Designing an antibody Fv against SdpR

The starting design was an antibody Fv, a paired heavy and light variable domain, for which modeling found no settled way of sitting on its target, the transcriptional repressor SdpR from Pirellulaceae. All structures and binding outcomes here were predicted from models of the complex; none was measured.

Target sequence: MPPTSKSNDIFSAIAEPNRRGLVSLLARLGPMTVGAIVESTELSQPSVSKHLSVLFEVGVVSVDRQGKHRIYKLEAAKLKAVYDWSKSFESLWDHQLARIKTKAESRAFEARKNN

Starting design: VH: EVKLHQSGAELVNPGASVKISCKAPGYDLTKQYTEWVKQRPGHGLEWIGEIKPETGKTNYNEKFKDKATFTADTSSNTAYMQLSSLTSDDSAVYYCAKVRFSYWGQGTTVTVSS VL: DIELTQSPSSMYASLGERVTITCKASQDIDDELNWFQQKPGKSPKTLIYHASMLRDGVPSRFSGSGSGQDYSLIISSLEFEDMGIYYCLQDDSLPDTFGGGTKLELK

Predicted structure:
């Protein structure tokens, strides 16, 4: 079954392009404040704060509180559900084994004919 | 669905200590703060403080700094709150919560005998 | 500490009525305002986070609005199951603080 039925609803959280952009940014630059994220994107502070709240609710990001400041960190392990779902289709992309089997069967058939 | 399980009700004498546990079976939430909240009968909710199990970082409400002590055991995915020097004012239901209060435990009733 | 003042402290409302509960902060809390519902004998349940974001599984008749210091929880059409106590909480600045609560009863 696809992991989209899990209570965290991670697929909805990353469906929005700006939220995927924030995930990628945090993966590249490490933990960041909202201010630092705003400076690194074309998004307004209200938009960044809203997107981070959505990602936080599903656990894709975590927060560390230092006085008034919030430092957001990517929780990459939470993305495994997306990876596992995509990987479940891997056998549909790999037809190399079928081609190898066909060649082996053809060689065995030809060998029997020579007897 | 995440379910937080707290330890059972406590009936204790004044001056004693109790230790309340909060566990999230089947979910690794060690990177998320565990929040602790007090509710007395007929009163509202009071934030006691929080602990991030992974790092041991704590933030205490100053009101409870000398009353509550937070610890965590990441290997068992369990957070603890110890309440010391109990008085009748400490009789309350205590909740844990995680993911900025998105998931709540069932509550632990502490009754301090008068 | 940031003080949250909830209004009203209690109210009666009829089924189908639009209900508004307010929460005023003593300073700007940058939309870091959450709303909870607590039914008798039960743990609190989160309805709204970040002032206006509806949590999954919460009926669409609930909404949150506001900014700065002034926030509201709105129930567009009251249902029987909505009775209980409603709390706001700010988590903008430590320590986190709750409002005093609003008891909502069926008329």

Binder residues carry H: or L: for the heavy or light chain, and target residues have no prefix. Numbering runs sequentially along each chain and follows no antibody scheme. Each design was made from, and compared with, the best so far, called the working design.

The first design put glutamine in place of H:Val99 in CDR-H3, a residue whose contacts could not be assigned without a reliable pose. The result was a large predicted gain, and this became the working design. H:Gln99 lay against Phe56 and hydrogen bonded to the backbone of Phe56 and Glu57. Its amide probably anchored the loop at the end of a target helix, as valine's hydrocarbon side chain could not.

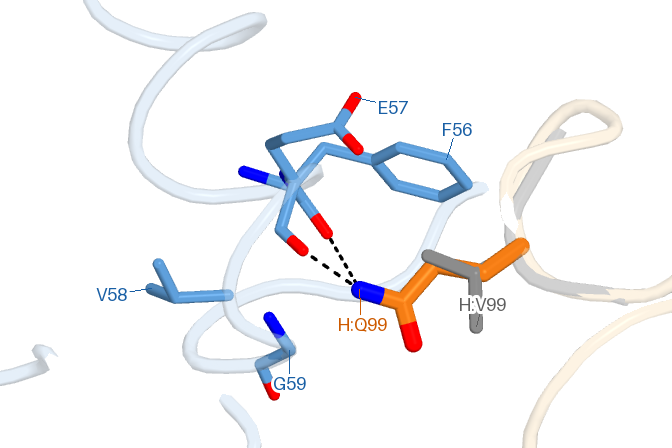
Glutamine (orange) in place of H:Val99 (gray), with target residues Phe56, Glu57, Val58 and Gly59 in blue. Each close-up shows one of several predicted models, with close polar atoms joined by dashes; only those that persist from model to model count as bonds in the text.

Next came phenylalanine in place of L:Ser93 and leucine in place of L:Asp96, both in CDR-L3. The serine had grazed Arg65 and Lys68, while the aspartate had formed a salt bridge with Arg65. This design ranked far worse and was dropped. It could no longer be placed reliably. Hydrophobic side chains plausibly suited this basic patch poorly, though either swap could have been responsible.

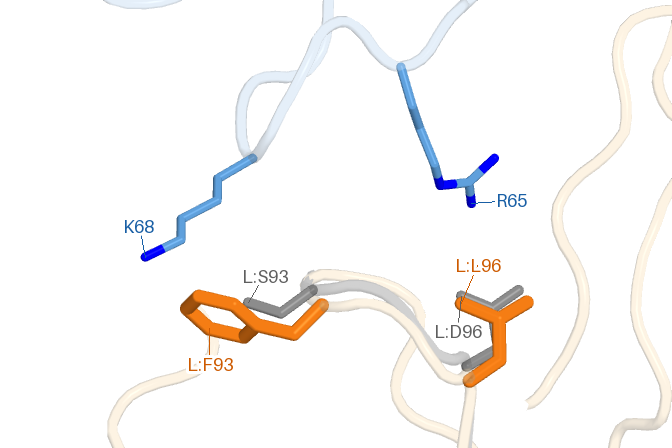
Phenylalanine in place of L:Ser93 and leucine in place of L:Asp96, with Arg65 and Lys68.

Glycine in place of H:Arg100 was then paired with aspartate in place of L:Ser93. The CDR-H3 arginine had rested on Phe56, close to the like charge of Arg70, and the serine had its faint contacts with Arg65 and Lys68. The pair was computed to be favorable, and both swaps were carried forward. L:Asp93 lay along Lys68 and hydrogen bonded to its backbone; H:Gly100 only brushed Phe56, with which H:Gln99 lost its contacts. Relief of repulsion, the new hydrogen bond or both may explain the gain.

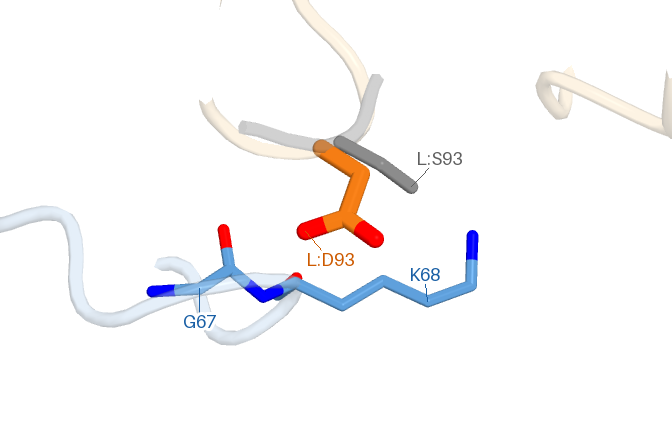
Aspartate in place of L:Ser93, with Gly67 and Lys68.

In CDR-H1, alanine went in place of H:Asp28, which had just reached Lys78. The ranking hardly moved, and the aspartate stayed. Alanine made no lasting contact, although H:Gln99 recovered its hydrogen bond to the Phe56 backbone. The acid apparently contributed little.

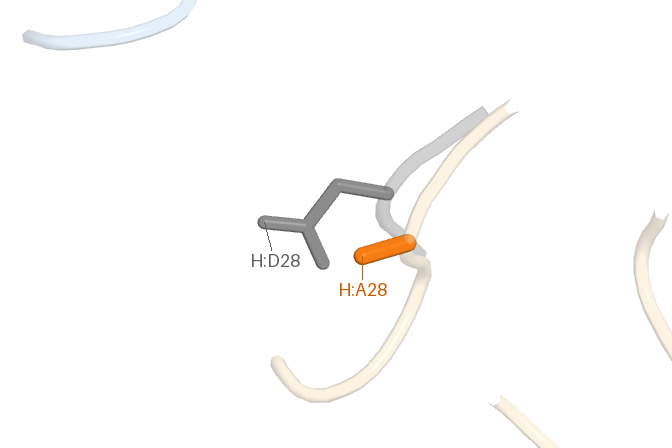
Alanine in place of H:Asp28, with no target residue near enough to be drawn.

The following design had histidine in place of H:Tyr33, a CDR-H1 residue that had skimmed Val63, Asp64 and Arg65. It gave a predicted gain and became the working design. H:His33 hydrogen bonded to the backbone of Val63. The smaller ring probably put a polar nitrogen where this target strand could use it.

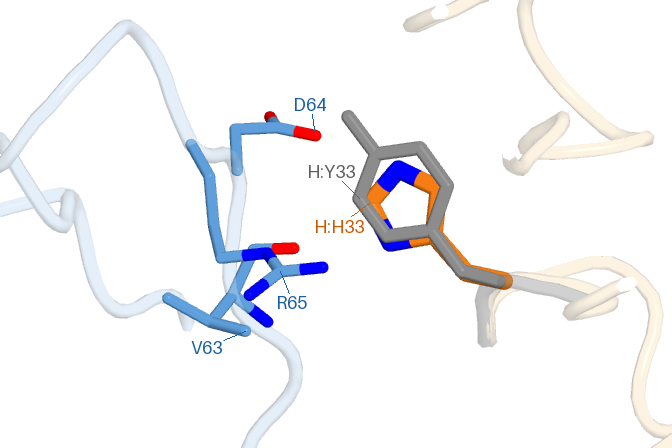
Histidine in place of H:Tyr33, with Val63, Asp64 and Arg65.

Glutamate was tried in place of L:Asp56 in CDR-L2, which had leaned against Asp9 despite their shared charge. The swap was computed to be neutral and was not kept. Glutamate made the same contact, presumably leaving the same repulsion.

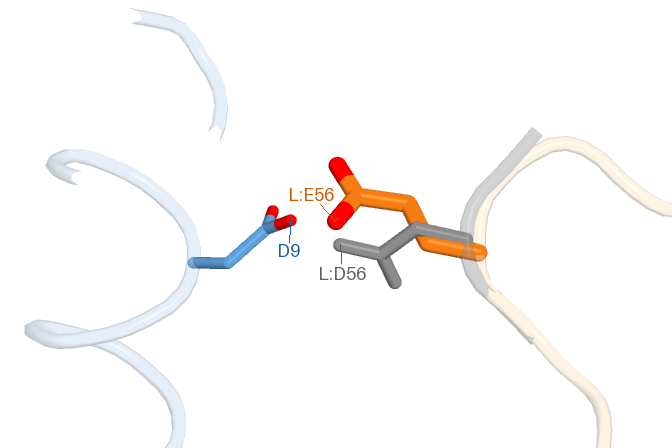
Glutamate in place of L:Asp56, with Asp9.

Tyrosine then returned in place of H:His33, together with glycine in place of H:Gln99. The histidine had hydrogen bonded to the Val63 backbone and the glutamine to that of Glu57. A large predicted loss followed, and neither swap was retained. The Fv lost its defined position. Since an earlier working design differed only in having glutamine at H:99 and had sat well, the missing amide was the likely main cause.

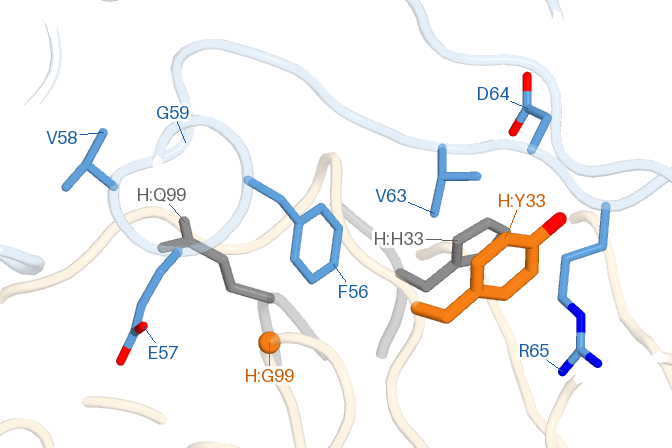
Glycine in place of H:Gln99 and tyrosine in place of H:His33, with Phe56 to Gly59 and Val63 to Arg65.

Another design combined tyrosine in place of H:Glu50 in CDR-H2 with glycine in place of L:Glu32 in CDR-L1. These glutamates had formed salt bridges with Arg65 and Arg70, respectively. It ranked far worse and was set aside. The tyrosine hydrogen bonded to the Arg65 backbone, but the glycine held nothing, and H:Lys52 and H:Asn59 lost hydrogen bonds to the target strand. L:His50 gained one to Ser53, while H:Lys31 approached the like charge of Lys73. Losing the salt bridges probably drove the result, in unknown shares.

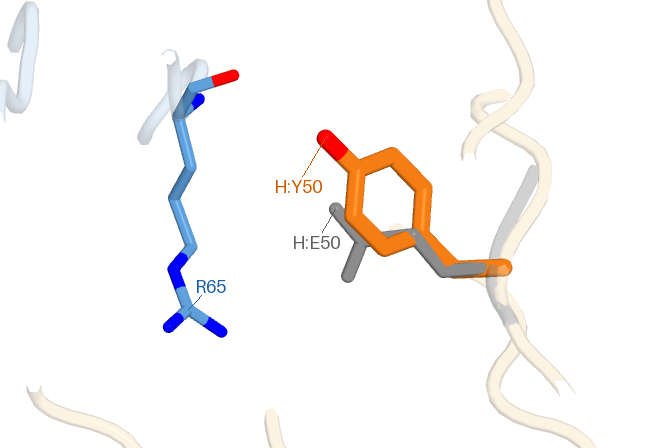
Tyrosine in place of H:Glu50, with Arg65.

Aspartate in place of H:Glu50 was next tested with threonine in place of H:Gln99, altering the salt bridge partner of Arg65 and the hydrogen bond donor to the Glu57 backbone. This was computed to be strongly unfavorable, so the working design stood. No dependable placement emerged. Charge and polarity were preserved, but both side chains were shorter, and one or both may have fallen short of their partners.

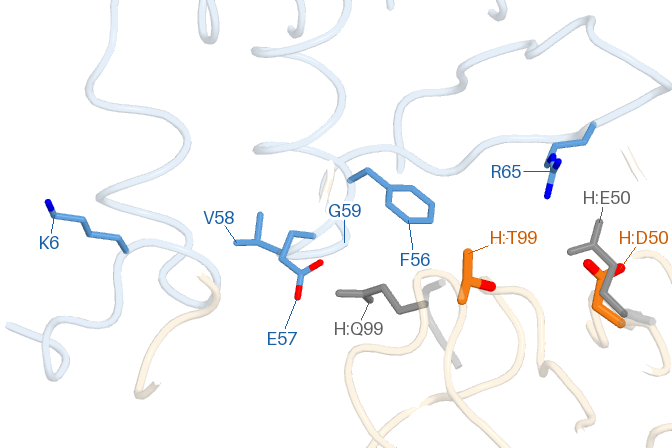
Threonine in place of H:Gln99 and aspartate in place of H:Glu50, with Lys6, Phe56 to Gly59 and Arg65.

Then came glycine in place of H:Lys31 in CDR-H1 and phenylalanine in place of H:Ser102 in CDR-H3. The lysine had rested on Glu75, and the serine had hydrogen bonded to Glu57. The design ranked better, and both swaps joined the working design. H:Phe102 lay across Phe56 and Glu57, while H:Gly31 lightly touched Ser62 and Glu75. The H:Asp28 backbone now hydrogen bonded to Lys78 and H:His33 met Asp64, although H:Lys52 lost its bond to Val63 and neared Lys73. Aromatic packing and a closer CDR-H1 fit were both plausible contributors.

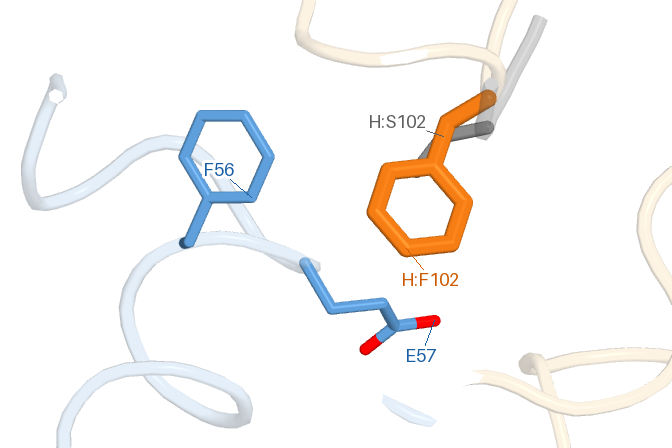
Phenylalanine in place of H:Ser102, with Phe56 and Glu57.

Alanine in place of H:Asp28 was tried again, now that this residue's backbone bonded to Lys78. There was no appreciable predicted change, and aspartate remained. The bond survived, as expected of a main-chain interaction. A salt bridge also appeared between L:Asp30 and Lys68, without evident benefit.

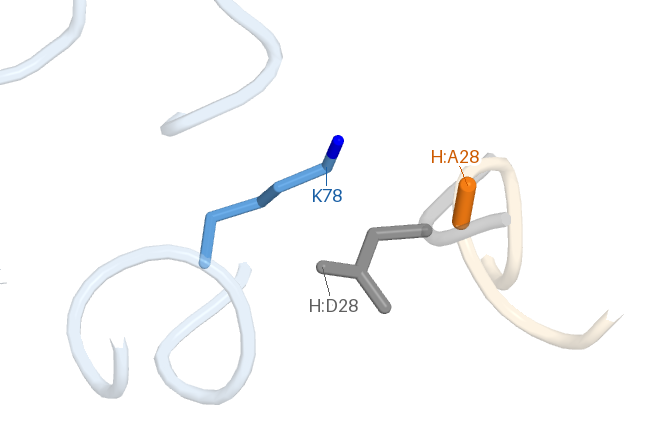
Alanine in place of H:Asp28, with Lys78.

Glutamate in place of L:Asp56 also recurred. By now the aspartate nestled against Ser7 and Asn8, hydrogen bonding to the Asn8 backbone and, through its own backbone, to Glu57. The design ranked about level and was not adopted. Glutamate kept only glancing contact with these residues, suggesting that the lost bonds mattered little.

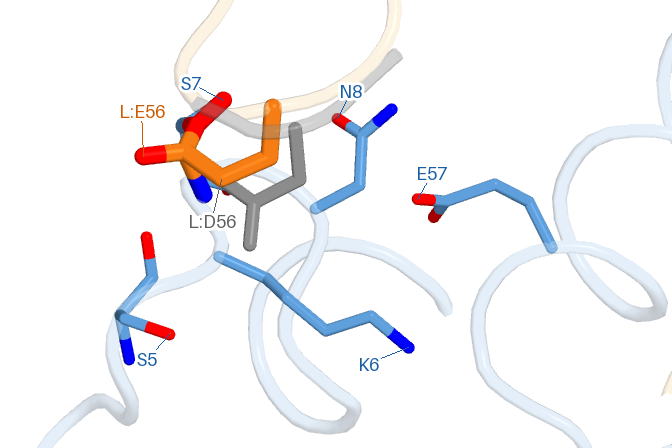
Glutamate in place of L:Asp56, with Ser5 to Asn8 and Glu57.

The next design had glutamate in place of both L:Asp30 and L:Asp56. The former, in CDR-L1, had grazed Lys68; the latter had engaged Ser7, Asn8 and Glu57. The pair was computed to make little difference and was left behind. L:Glu30 brushed Gln45 and Lys68, and L:Glu56 retained contact with Asn8 and the bond to Glu57. Both sites seemed to have room for a longer acid.

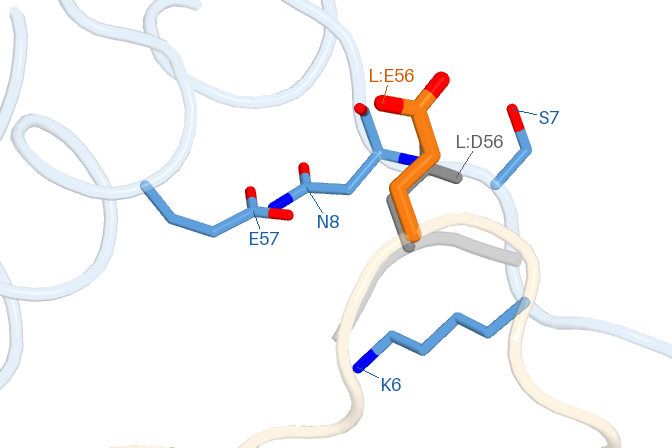
Glutamate in place of L:Asp56, with Lys6 to Asn8 and Glu57.

Phenylalanine was put in place of H:Gln99, which again touched Phe56 and hydrogen bonded to the backbone of Phe56 and Glu57. The predicted loss was large, and glutamine stayed. The model no longer settled on a binding arrangement. As with valine, glycine and threonine, the likely deficiency was the lack of a long side chain able to donate hydrogen bonds.

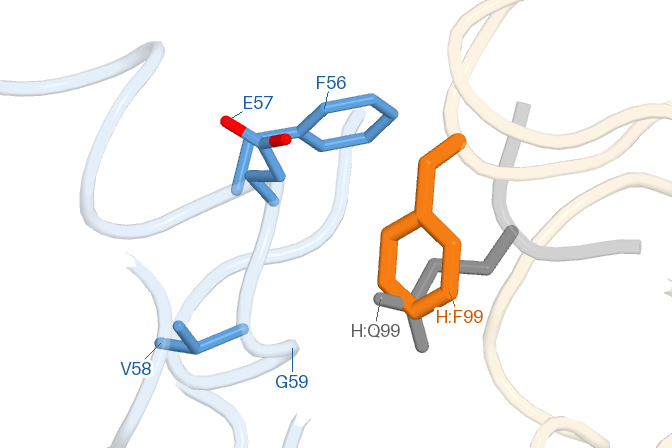
Phenylalanine in place of H:Gln99, with Phe56 to Gly59.

In CDR-L2, isoleucine went in place of L:Met53, which had lain against Lys50. The ranking was essentially unchanged, so methionine was kept. Isoleucine made the same contact, and L:His50 gained a hydrogen bond to Ser53 while L:Asp56 let go of Ser7 and Glu57. Either hydrophobic side chain could apparently cover the lysine's aliphatic stem.

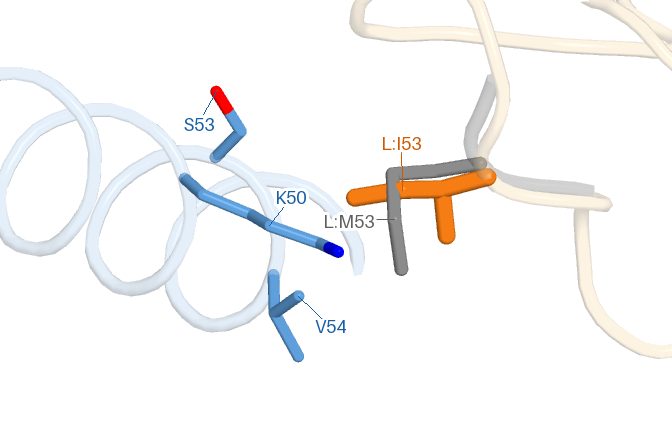
Isoleucine in place of L:Met53, with Lys50, Ser53 and Val54.

Leucine was then tried in place of L:Tyr49, a framework residue that had pressed against Ser53 and Glu57. This design ranked far worse and was discarded. Leucine made no sustained contact. Although L:Met53 picked up Ser53 and Val54, H:Gln99 and H:Phe102 no longer rested on Phe56, and L:His50 left Ser49. The tyrosine ring probably helped seat both chains on the helix.

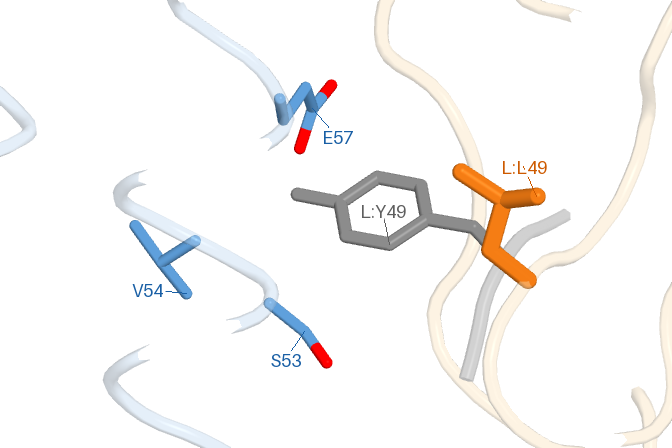
Leucine in place of L:Tyr49, with Ser53, Val54 and Glu57.

Isoleucine in place of L:Met53 was combined with glutamate in place of L:Asp56, changing the residue on Lys50 and the one contacting Ser7, Asn8 and Glu57. Together they were computed to be neutral and were not carried forward. Isoleucine still met Lys50, and L:His50 bonded to Ser53, but glutamate gave up the aspartate's contacts and approached the like charge of Asp9. This again suggested a tolerant edge.

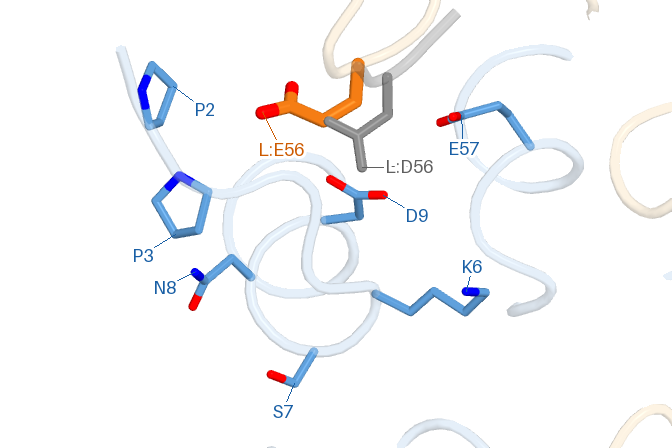
Glutamate in place of L:Asp56, with Pro2, Pro3, Lys6 to Asp9 and Glu57.

Asparagine went in place of H:Lys57 in CDR-H2, which had been in marginal contact with Arg65. Neither a gain nor a loss was predicted, and lysine was retained. Asparagine had no persistent partner, and L:Asp56 lost its hydrogen bond to Asn8. The lysine was probably too peripheral for its charge to matter.

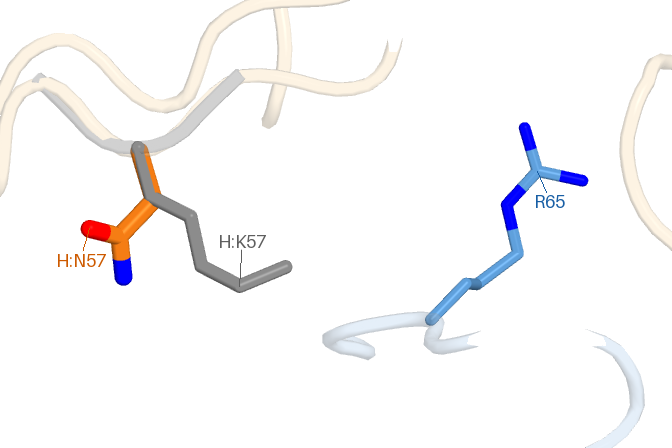
Asparagine in place of H:Lys57, with Arg65.

The best design overall was therefore the tenth, carrying H:Gly31, H:His33, H:Gln99, H:Gly100, H:Phe102 and L:Asp93. It ranked far better than the start and had a confidently predicted interface.

Final design: VH: EVKLHQSGAELVNPGASVKISCKAPGYDLTGQHTEWVKQRPGHGLEWIGEIKPETGKTNYNEKFKDKATFTADTSSNTAYMQLSSLTSDDSAVYYCAKQGFFYWGQGTTVTVSS VL: DIELTQSPSSMYASLGERVTITCKASQDIDDELNWFQQKPGKSPKTLIYHASMLRDGVPSRFSGSGSGQDYSLIISSLEFEDMGIYYCLQDDDLPDTFGGGTKLELK

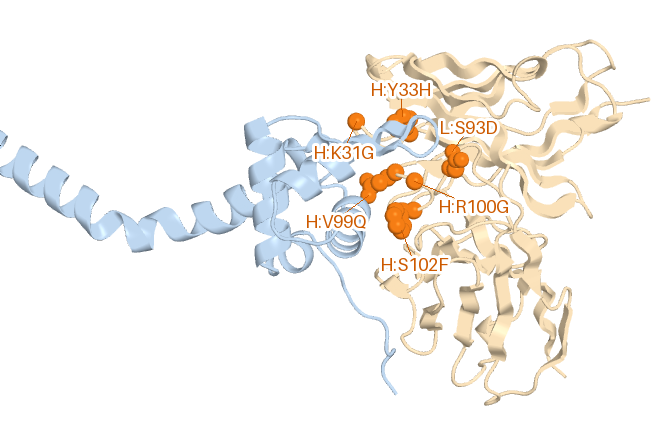
The final complex, with the target in pale blue, the binder in pale orange and side chains that differ from the start as orange spheres.

Against the SdpR helix, the predictions favor glutamine at H:99, to reach the backbone of Phe56 and Glu57, and tyrosine at L:49, to cover Ser53 and Glu57. Phenylalanine at H:102 and glycines at H:31 and H:100 belong to the preferred design, though each arrived in a paired swap. Along the neighboring strand, histidine at H:33 is favored over tyrosine, probably for its hydrogen bond to Val63.

The basic patch appears to want acids. In the final model, H:Glu35, H:Glu50 and L:Asp96 paired with Arg65, L:Glu32 and L:Asp91 with Arg70, and L:Asp92 with Lys68, whose backbone bonded to L:Asp93. H:Lys52 with Asp64 and L:Arg55 with Glu57 supplied the reverse pairing. None of these salt bridges was tested alone, and the swaps tried at H:28, H:57, L:30, L:53 and L:56 changed little. The predictions argue against stripping or shortening the acids that face Arg65 and Arg70, trading the L:Tyr49 ring for leucine, or putting a short or hydrophobic side chain in place of H:Gln99.